Mutating a nanobody against a Hymenobacter DUF4476 protein

The starting design was a 125-residue nanobody that the model could not seat on its target with any confidence, so it began without a dependable set of contacts. The target was a DUF4476 domain-containing protein from Hymenobacter sp. CRA2, possibly just one domain of it. All structures and binding changes here were computed, and none was measured at the bench.

Target sequence: MRARSFDDQKVVLAKQALAETDINSEDLRRLLSGIDFDRGRLELAKFAYAHVADRHNFYRVYDVFTFDASVREMQQYIEQNRGA

Starting nanobody: QVQLVESGGGLVQAGGSLRLACIASGRTFDINAMAWFRQAPGKEREFVAAIRLDGGIAYYGESVKGRFTISRDNAKNTVYLQMNRLKPEDTAVYFCAAILRGKNRLDSSERFDFWGQGTQVTVSS

Co-folded model of the target and the binder:
């Protein structure tokens, strides 16, 4: 049962790196691909959304998710944060 | 091409167990994951379980979590589905499927590239 604790570490490190810089959608996709479960992918993707320089390409991120329900959750997050 | 052959289906009483096997042959190097889907008469194909061939990470549908276990034998390119505490609702044709590298959303049957012919599981009440 190694996947979730390793995911938590990866997410923490990625958030620290992103706090100081922007990321493009393709590099975010690659970063998320290194996370094993959708819980961690969603946590990081939601945090990273504010740091994505080319948001018109963000749809390319969706193929990293293991489940369609995770894609819908991310889409809902984006909708809720467009008015912010 | 990849060929998938299922076995292990049959008739079992509620509360019983069955173990399905899926043997993959052909160009299996490019396979990211193997999965089980099931389809009851008049219903859409439902995701049951999946396992990634790199690292062996397993995923389960909510209706089977805790009762079914997916596993693999790397040496034989075989994936198993151990089904415990079977219910009449588990009655369906069970299909083995495989998805190519670079693809995800393992709960979506339309994403899968290769399919077995299916094996019938019937759970009597």
């Amino acid at each position: 049962m190694r996947a979730r604790s390793f995911d938590d570490q990866k997410v923490v490190l990625a958030k620290q790196a992103l706090a100081e810089t922007d990321i493009n959608s393709e590099d975010l996709r690659r970063l998320l691909s290194g996370i094993d479960f959708d819980r961690g992918r969603l946590e990081l993707a939601k945090f990273a959304y504010a740091h994505v320089a080319d948001r018109h390409n963000f749809y390319r991120v969706y193929d990293v998710f293991t489940f369609d329900a995770s894609v819908r959750e991310m889409q809902q997050y984006i909708e809720q944060n467009r008015g912010a | 091409q990849v060929q998938l052959v299922e076995s292990g289906g049959g008739l079992v009483q509620a509360g019983g167990s069955l173990r399905l096997a899926c043997i993959a042959s052909g160009r299996t190097f490019d396979i990211n994951a193997m999965a089980w889907f099931r389809q009851a008469p008049g219903k859409e194909r439902e995701f049951v379980a999946a396992i990634r061939l790199d690292g062996g990470i397993a995923y389960y549908g909510e209706s089977v979590k805790g009762r079914f276990t997916i596993s693999r034998d790397n040496a034989k390119n075989t994936v198993y589905l151990q089904m415990n505490r079977l219910k009449p609702e588990d009655t369906a044709v069970y299909f083995c499927a495989a998805i190519l590298r670079g693809k995800n959303r393992l709960d979506s049957s339309e994403r899968f590239d290769f399919w077995g012919q299916g094996t019938q599981v019937t759970v009597s009440s």

Residues are numbered sequentially along each chain, not by an antibody scheme. Every mutation was made in the nanobody, and each variant was built on and compared with the reference, meaning the best design up to that point.

1. Asp107Asn swapped a CDR3 carboxylate for a neutral amide of nearly the same shape. With the reference's placement uncertain, Asp107 had no known partners. Predicted affinity turned out lower, and the mutation was dropped. The variant had no reliable pose either, so a role for the negative charge could only be guessed at.

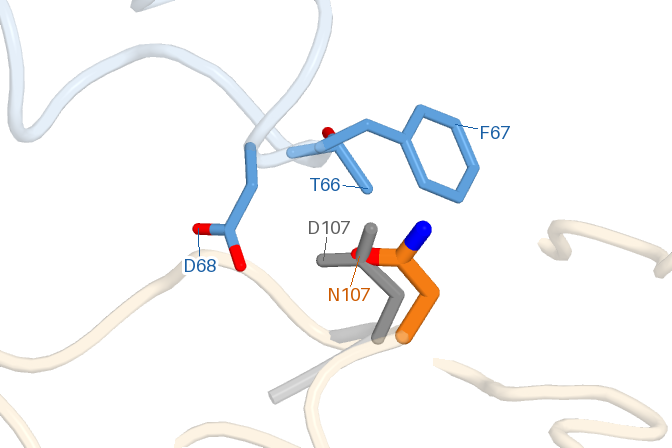
Asp107Asn near target Thr66, Phe67 and Asp68, with the old side chain gray, the new one orange and target residues blue. Here and below, any dashes link polar atoms that lie close in one sampled model; the text goes by what most predictions agree on, which may be fewer bonds.

2. Arg105Ile replaced a long, positively charged CDR3 side chain, whose contacts could not be assigned, with a branched hydrocarbon. Per the model, this probably impaired recognition of the target. The binding mode stayed unresolved. Isoleucine can form neither salt bridges nor side-chain hydrogen bonds, and either ability might have been missed.

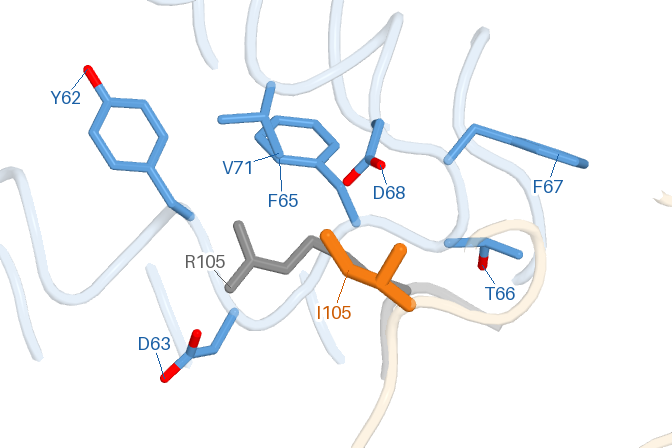
Arg105Ile with target Tyr62, Phe65, Phe67 and Asp68.

3. Arg105Val put a still smaller hydrophobe in place of the same arginine. Engineered into the reference, it loosened predicted binding, again without a trustworthy pose. Taken with the isoleucine result, this suggested that the position needed arginine's reach, its charge or both.

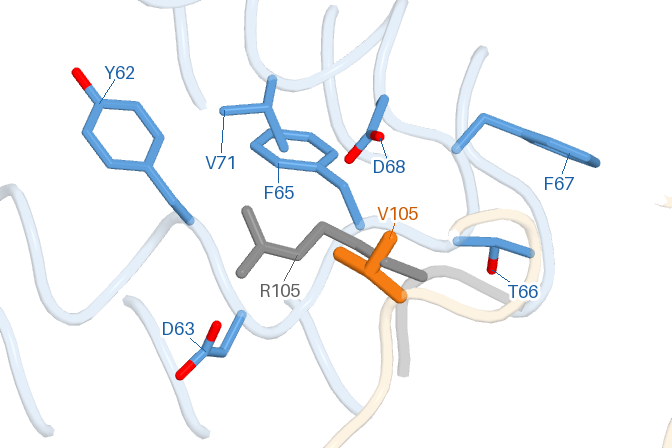
Arg105Val with target Tyr62, Phe65, Phe67 and Asp68.

4. Tyr59His exchanged one polar aromatic ring for a smaller one in CDR2, where the tyrosine's partners were undetermined. The model suggested that affinity stayed about where it was, and the reference kept Tyr59. Histidine's contacts were just as uncertain, but it retains a flat ring and a hydrogen-bonding group, which may have made it an adequate substitute.

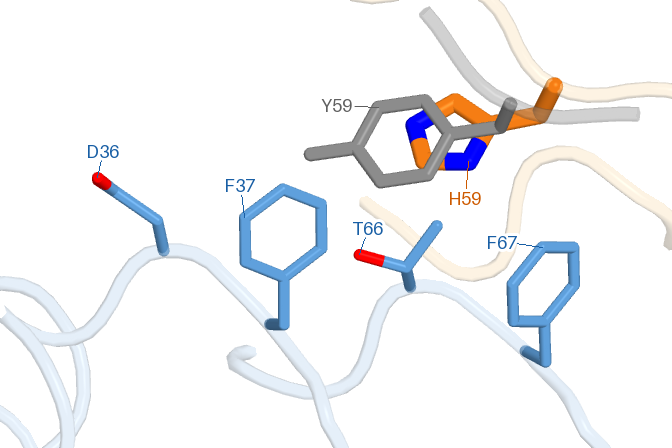
Tyr59His beside target Asp36, Phe37, Thr66 and Phe67.

5. Leu106Val shortened a CDR3 hydrophobe that had no established contacts. Computed affinity came out lower, and the nanobody still lacked a settled position. Valine reaches less far and branches closer to the backbone, so lost packing or an altered loop shape were both conceivable.

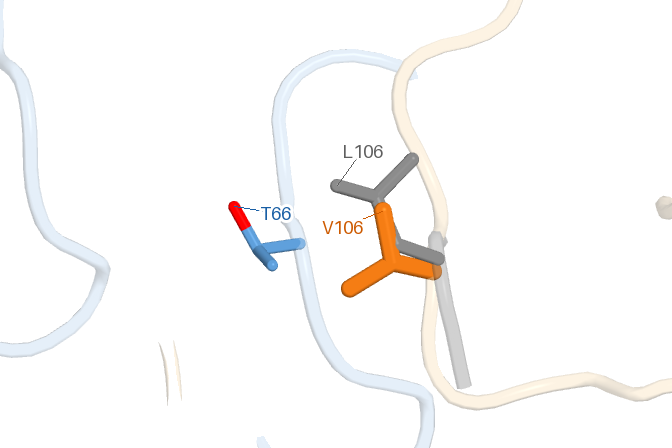
Leu106Val next to target Thr66.

6. Arg52Thr traded a CDR2 arginine, also without assignable partners, for a short, neutral side chain. Recognition of the target probably suffered, according to the model, and Arg52 stayed. No dependable complex emerged to show whether length or charge had mattered.

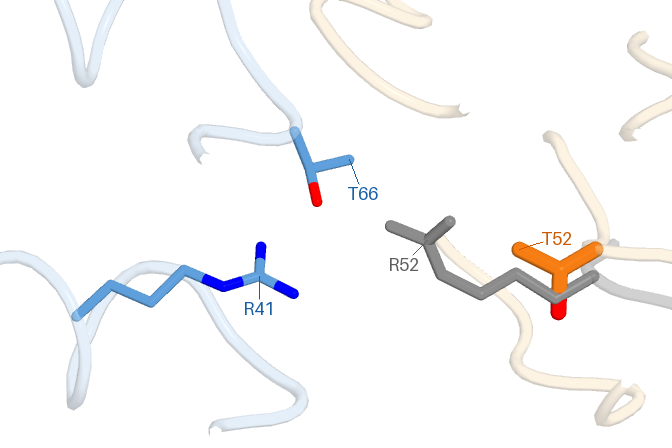
Arg52Thr with target Arg41 and Thr66.

7. Asn104Leu replaced a CDR3 amide with a nonpolar group of similar size. What the asparagine touched was unclear in this reference. The mutation was predicted to loosen binding and left the docking ambiguous. Since the bulk changed little, the loss of hydrogen bonding was a reasonable suspect.

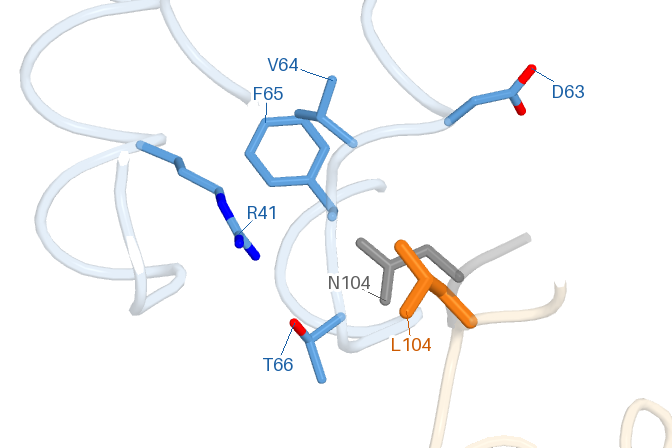
Asn104Leu with target Arg41, Asp63, Val64, Phe65 and Thr66.

8. Tyr59Thr kept a hydroxyl at this CDR2 position but removed the ring, whose contacts remained unknown. The model suggested that this left affinity lower than before. There was no firm pose to inspect, but the contrast with histidine implied that a ring, or the reach it provides, counted for more than a hydroxyl alone.

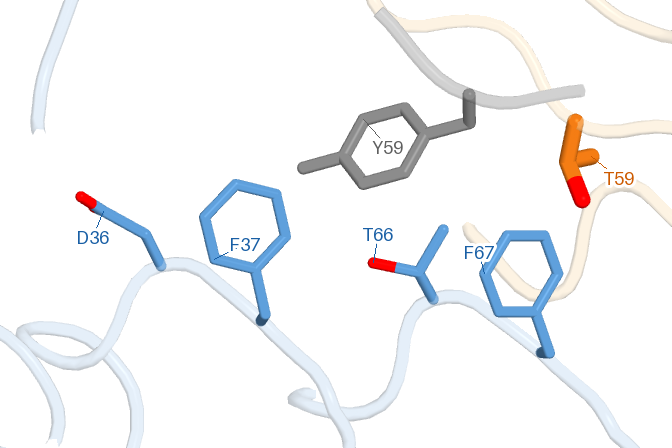
Tyr59Thr beside target Asp36, Phe37, Thr66 and Phe67.

9. Asp107Arg reversed the charge and lengthened the side chain at a CDR3 position that still had no defined partners. Predicted affinity fell, and the variant's placement was uncertain too. Both a neutral and a positive replacement had now lost ground, hinting at a preference for the aspartate itself.

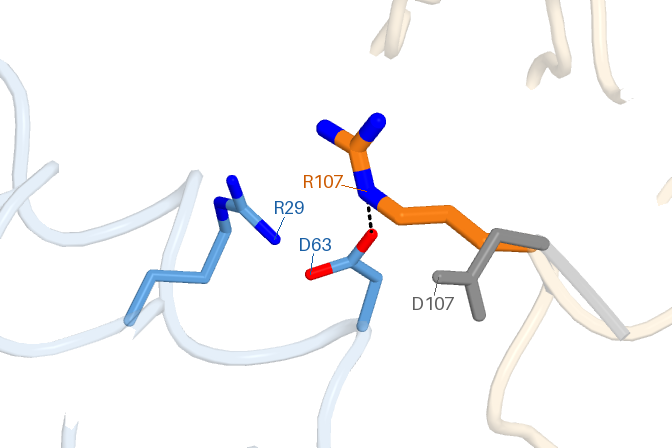
Asp107Arg with target Arg29 and Asp63, the old binder laid onto the new pose.

10. Arg111Phe put an aromatic ring in place of a CDR3 arginine whose contacts could not be read. Per the model, it probably enhanced recognition by a large margin, and the variant became the reference. The nanobody now had a pose firm enough to interpret, yet Phe111 made no consistent contact with the target. The gain was therefore not explained by direct contacts. The ring may have helped organize CDR3, or losing the arginine may have disfavored competing arrangements.

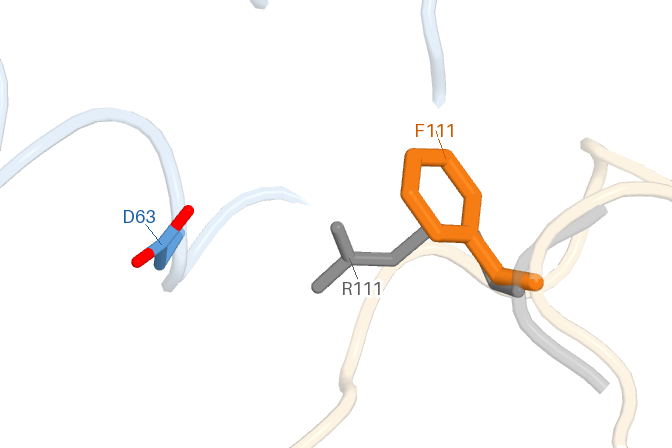
Arg111Phe with target Asp63.

11. Ile57Val removed one methyl group from a CDR2 residue that rested against target Asp36 and Phe37. Engineered into the reference, it tightened predicted binding and was carried forward alongside Phe111. Valine lay against the same two loop residues. The smaller side chain may have fitted more comfortably, though the unchanged partners offered no clear explanation.

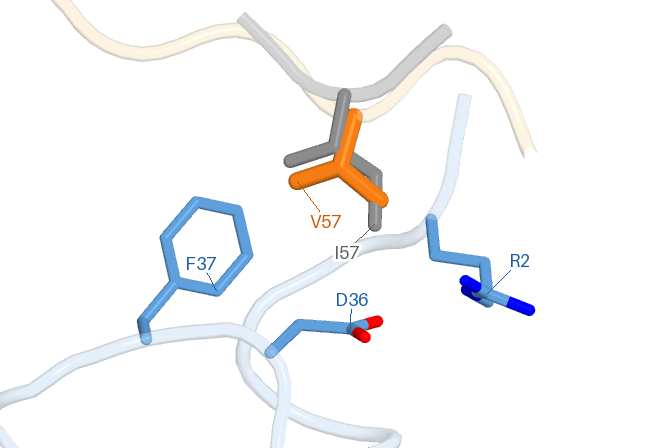
Ile57Val with target Arg2, Asp36 and Phe37.

12. Asn104Asp turned the CDR3 amide into a carboxylate. In the current reference, Asn104 hydrogen-bonded to the backbone of target Asp63. The model suggested that affinity ended up far lower than before. The aspartate lost that bond and only grazed target Asp63, Phe65 and Thr66. Asparagine probably donated a hydrogen to a backbone carbonyl, which a charged carboxylate cannot do, and the added negative charge was unlikely to suit the nearby Asp63.

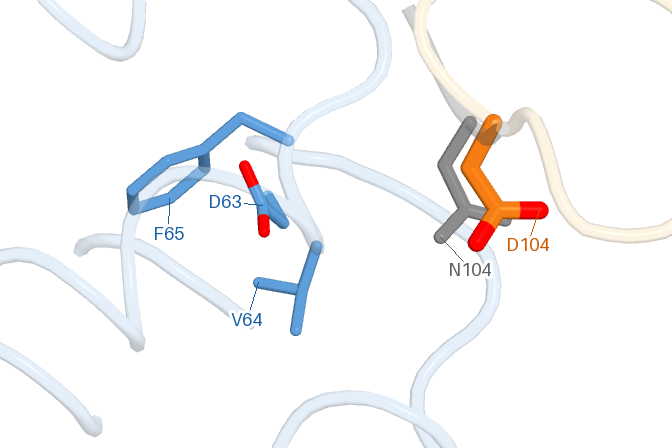
Asn104Asp near target Asp63, Val64 and Phe65.

13. Asp107Glu kept the charge and added one methylene. Asp107 lay against target Phe67 and hydrogen-bonded to the backbone of Asp68, despite being close to that residue's own negative charge. Computed affinity turned out much lower, and the model could no longer place the nanobody confidently. Together with the asparagine and arginine variants, this suggested that the site needed a carboxylate at just the right distance, probably to accept a hydrogen bond from a backbone NH.

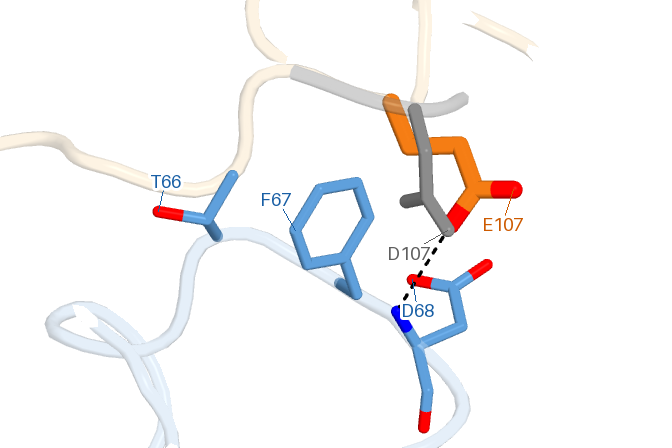
Asp107Glu near target Thr66, Phe67 and Asp68.

14. Asn104Met replaced the amide bonded to the backbone of target Asp63 with a longer, flexible, nonpolar side chain. In the model's view, recognition was probably severely impaired. Methionine settled against target Val64, but the hydrogen bond was gone. The hydrophobic contact apparently could not make up for it, which also fitted the earlier leucine result.

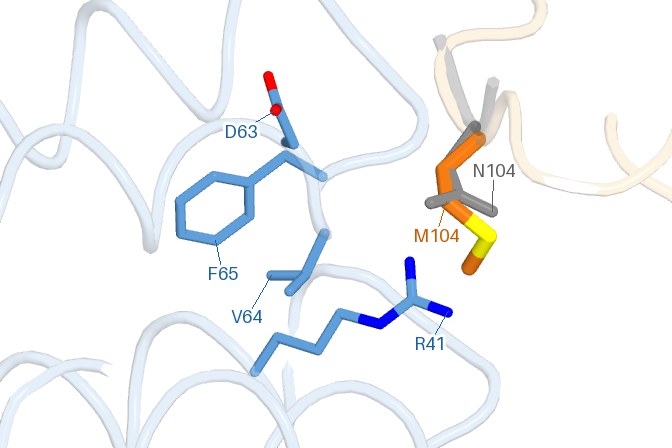
Asn104Met with target Arg41, Asp63, Val64 and Phe65.

15. Gly55Phe added a large ring to CDR2 where glycine had only brushed target Arg2. The mutation tightened modelled binding and joined Val57 and Phe111 in the reference. Phe55 packed against Arg2, turning a marginal contact into a more substantial one. Aromatic rings pair well with both the aliphatic stem and the guanidinium group of arginine, a plausible source of the gain.

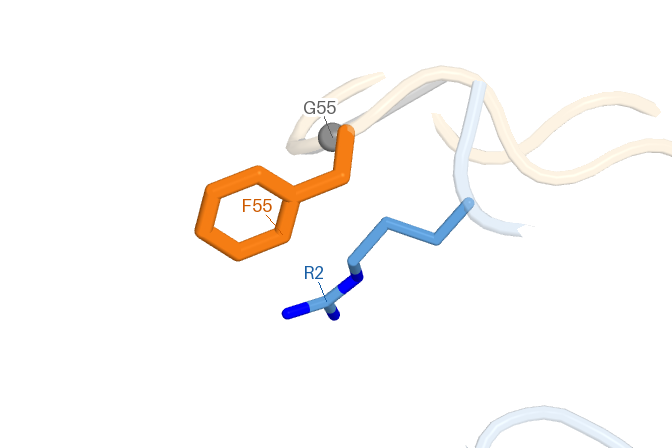
Gly55Phe beside target Arg2.

16. Phe29Ser replaced a CDR1 ring that had no persistent contact with the target by a small polar group. The model suggested that affinity remained about where it was, and the mutation was not kept. Serine did not engage the target either, consistent with a position outside the interface. This said little about any role of Phe29 in the nanobody's own folding.

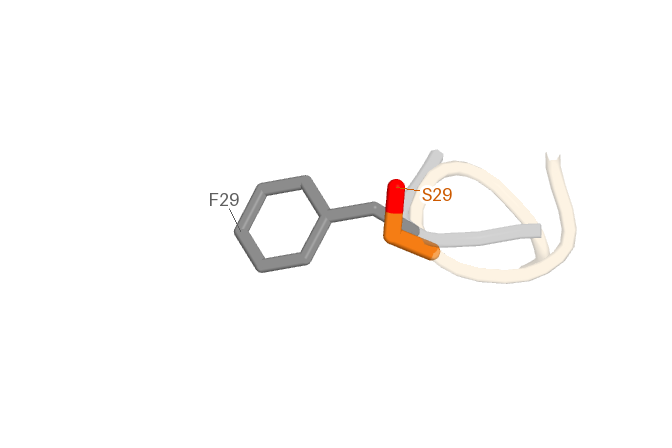
Phe29Ser, with no target residue close enough to be drawn.

17. Asn104Val substituted a short, branched hydrophobe for the asparagine that bonded to the backbone of target Asp63. Predicted affinity came out far lower. Valine made only glancing contact with target Asp63, Val64, Phe65 and Thr66, and although the nanobody's Arg105 gained packing against Thr66, that did not compensate. Leucine, aspartate, methionine and valine all lack a side-chain hydrogen-bond donor, the simplest explanation for their shared result.

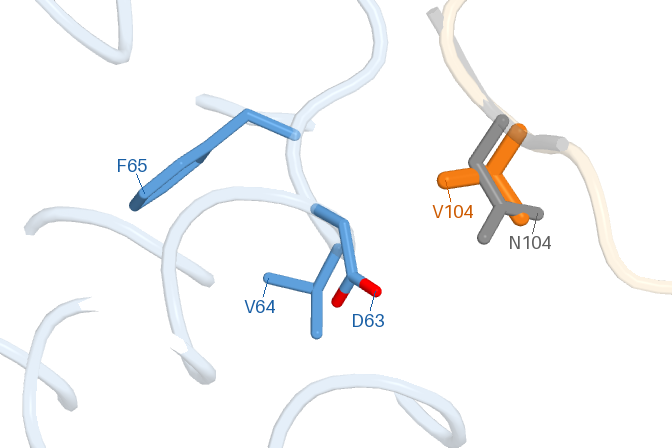
Asn104Val near target Asp63, Val64 and Phe65.

18. Ile51Val trimmed a methyl group from a CDR2 residue that did not consistently touch the target. Per the model, it probably left recognition intact, and the reference was unchanged. Valine likewise stayed out of steady contact, so there was presumably little at the interface to gain or lose.

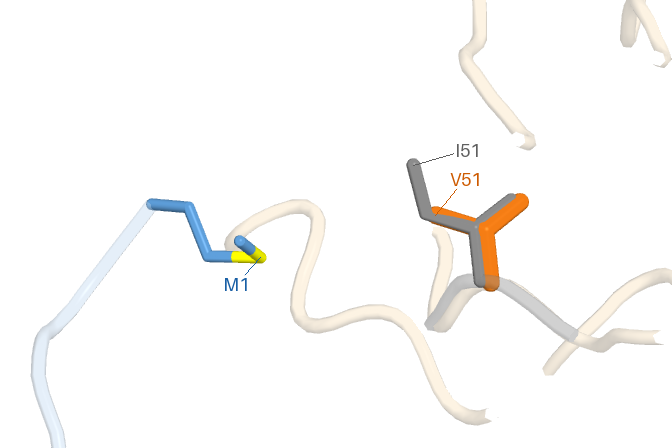
Ile51Val with target Met1.

The best design overall carried Gly55Phe, Ile57Val and Arg111Phe. It was predicted to bind far better than the start, with moderate confidence in the interface.

Final nanobody: QVQLVESGGGLVQAGGSLRLACIASGRTFDINAMAWFRQAPGKEREFVAAIRLDFGVAYYGESVKGRFTISRDNAKNTVYLQMNRLKPEDTAVYFCAAILRGKNRLDSSEFFDFWGQGTQVTVSS

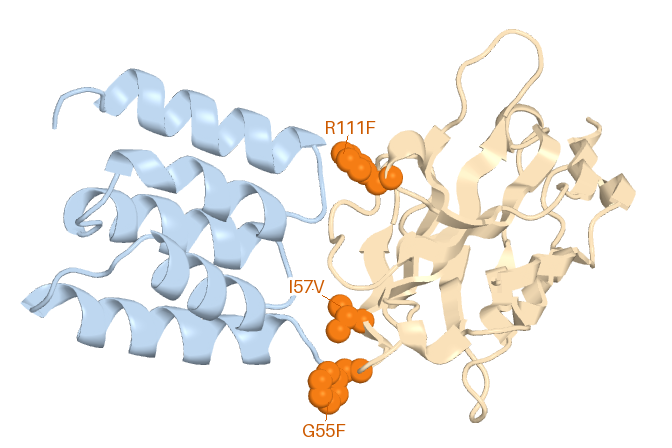
The whole final complex, with the target pale blue, the nanobody pale orange and side chains that differ from the start as orange spheres.

The predictions favored a binder that gripped the target from Tyr62 to Asp68 with CDR3, largely through hydrogen bonds to the target's backbone. The nanobody's Asn104 bonded to the backbone of Asp63. Arg105 bonded to the backbones of Tyr62 and Phe65, lay against Phe67 and Asp68, and formed a salt bridge with Asp68. Leu106 and Asp107 both made main-chain hydrogen bonds with Thr66, while Leu106 also packed on it and Asp107 reached the backbone of Asp68. Ser108 added a hydrogen bond to Asp68. The preferred side chains were thus an amide at 104, a long cation at 105, leucine over valine at 106 and a short carboxylate at 107.

Around that core, the model favored rings and compact hydrophobes. The nanobody's Tyr59 hydrogen-bonded to the backbone of target Asp36 and packed against Phe37, Thr66 and Phe67, with framework Phe47 also covering Phe67. Histidine was tolerated at 59 in the starting design, whereas threonine was not. Valine at 57 suited the target's Asp36 and Phe37, and phenylalanine at 55 suited Arg2. Phenylalanine at 111 gave the largest predicted gain, apparently indirectly.

The changes the predictions argued against were hydrophobes at 104 or 105, an acid at 104, and altering the length or charge of Asp107. They also cautioned against removing a residue merely because it sat near a like charge. In the final model, the nanobody's Asp107 was close to target Asp68 and its Arg52 was close to target Arg41, yet every replacement tried at those positions lowered predicted binding. A similar pairing, framework Lys65 near target Arg4, went untested.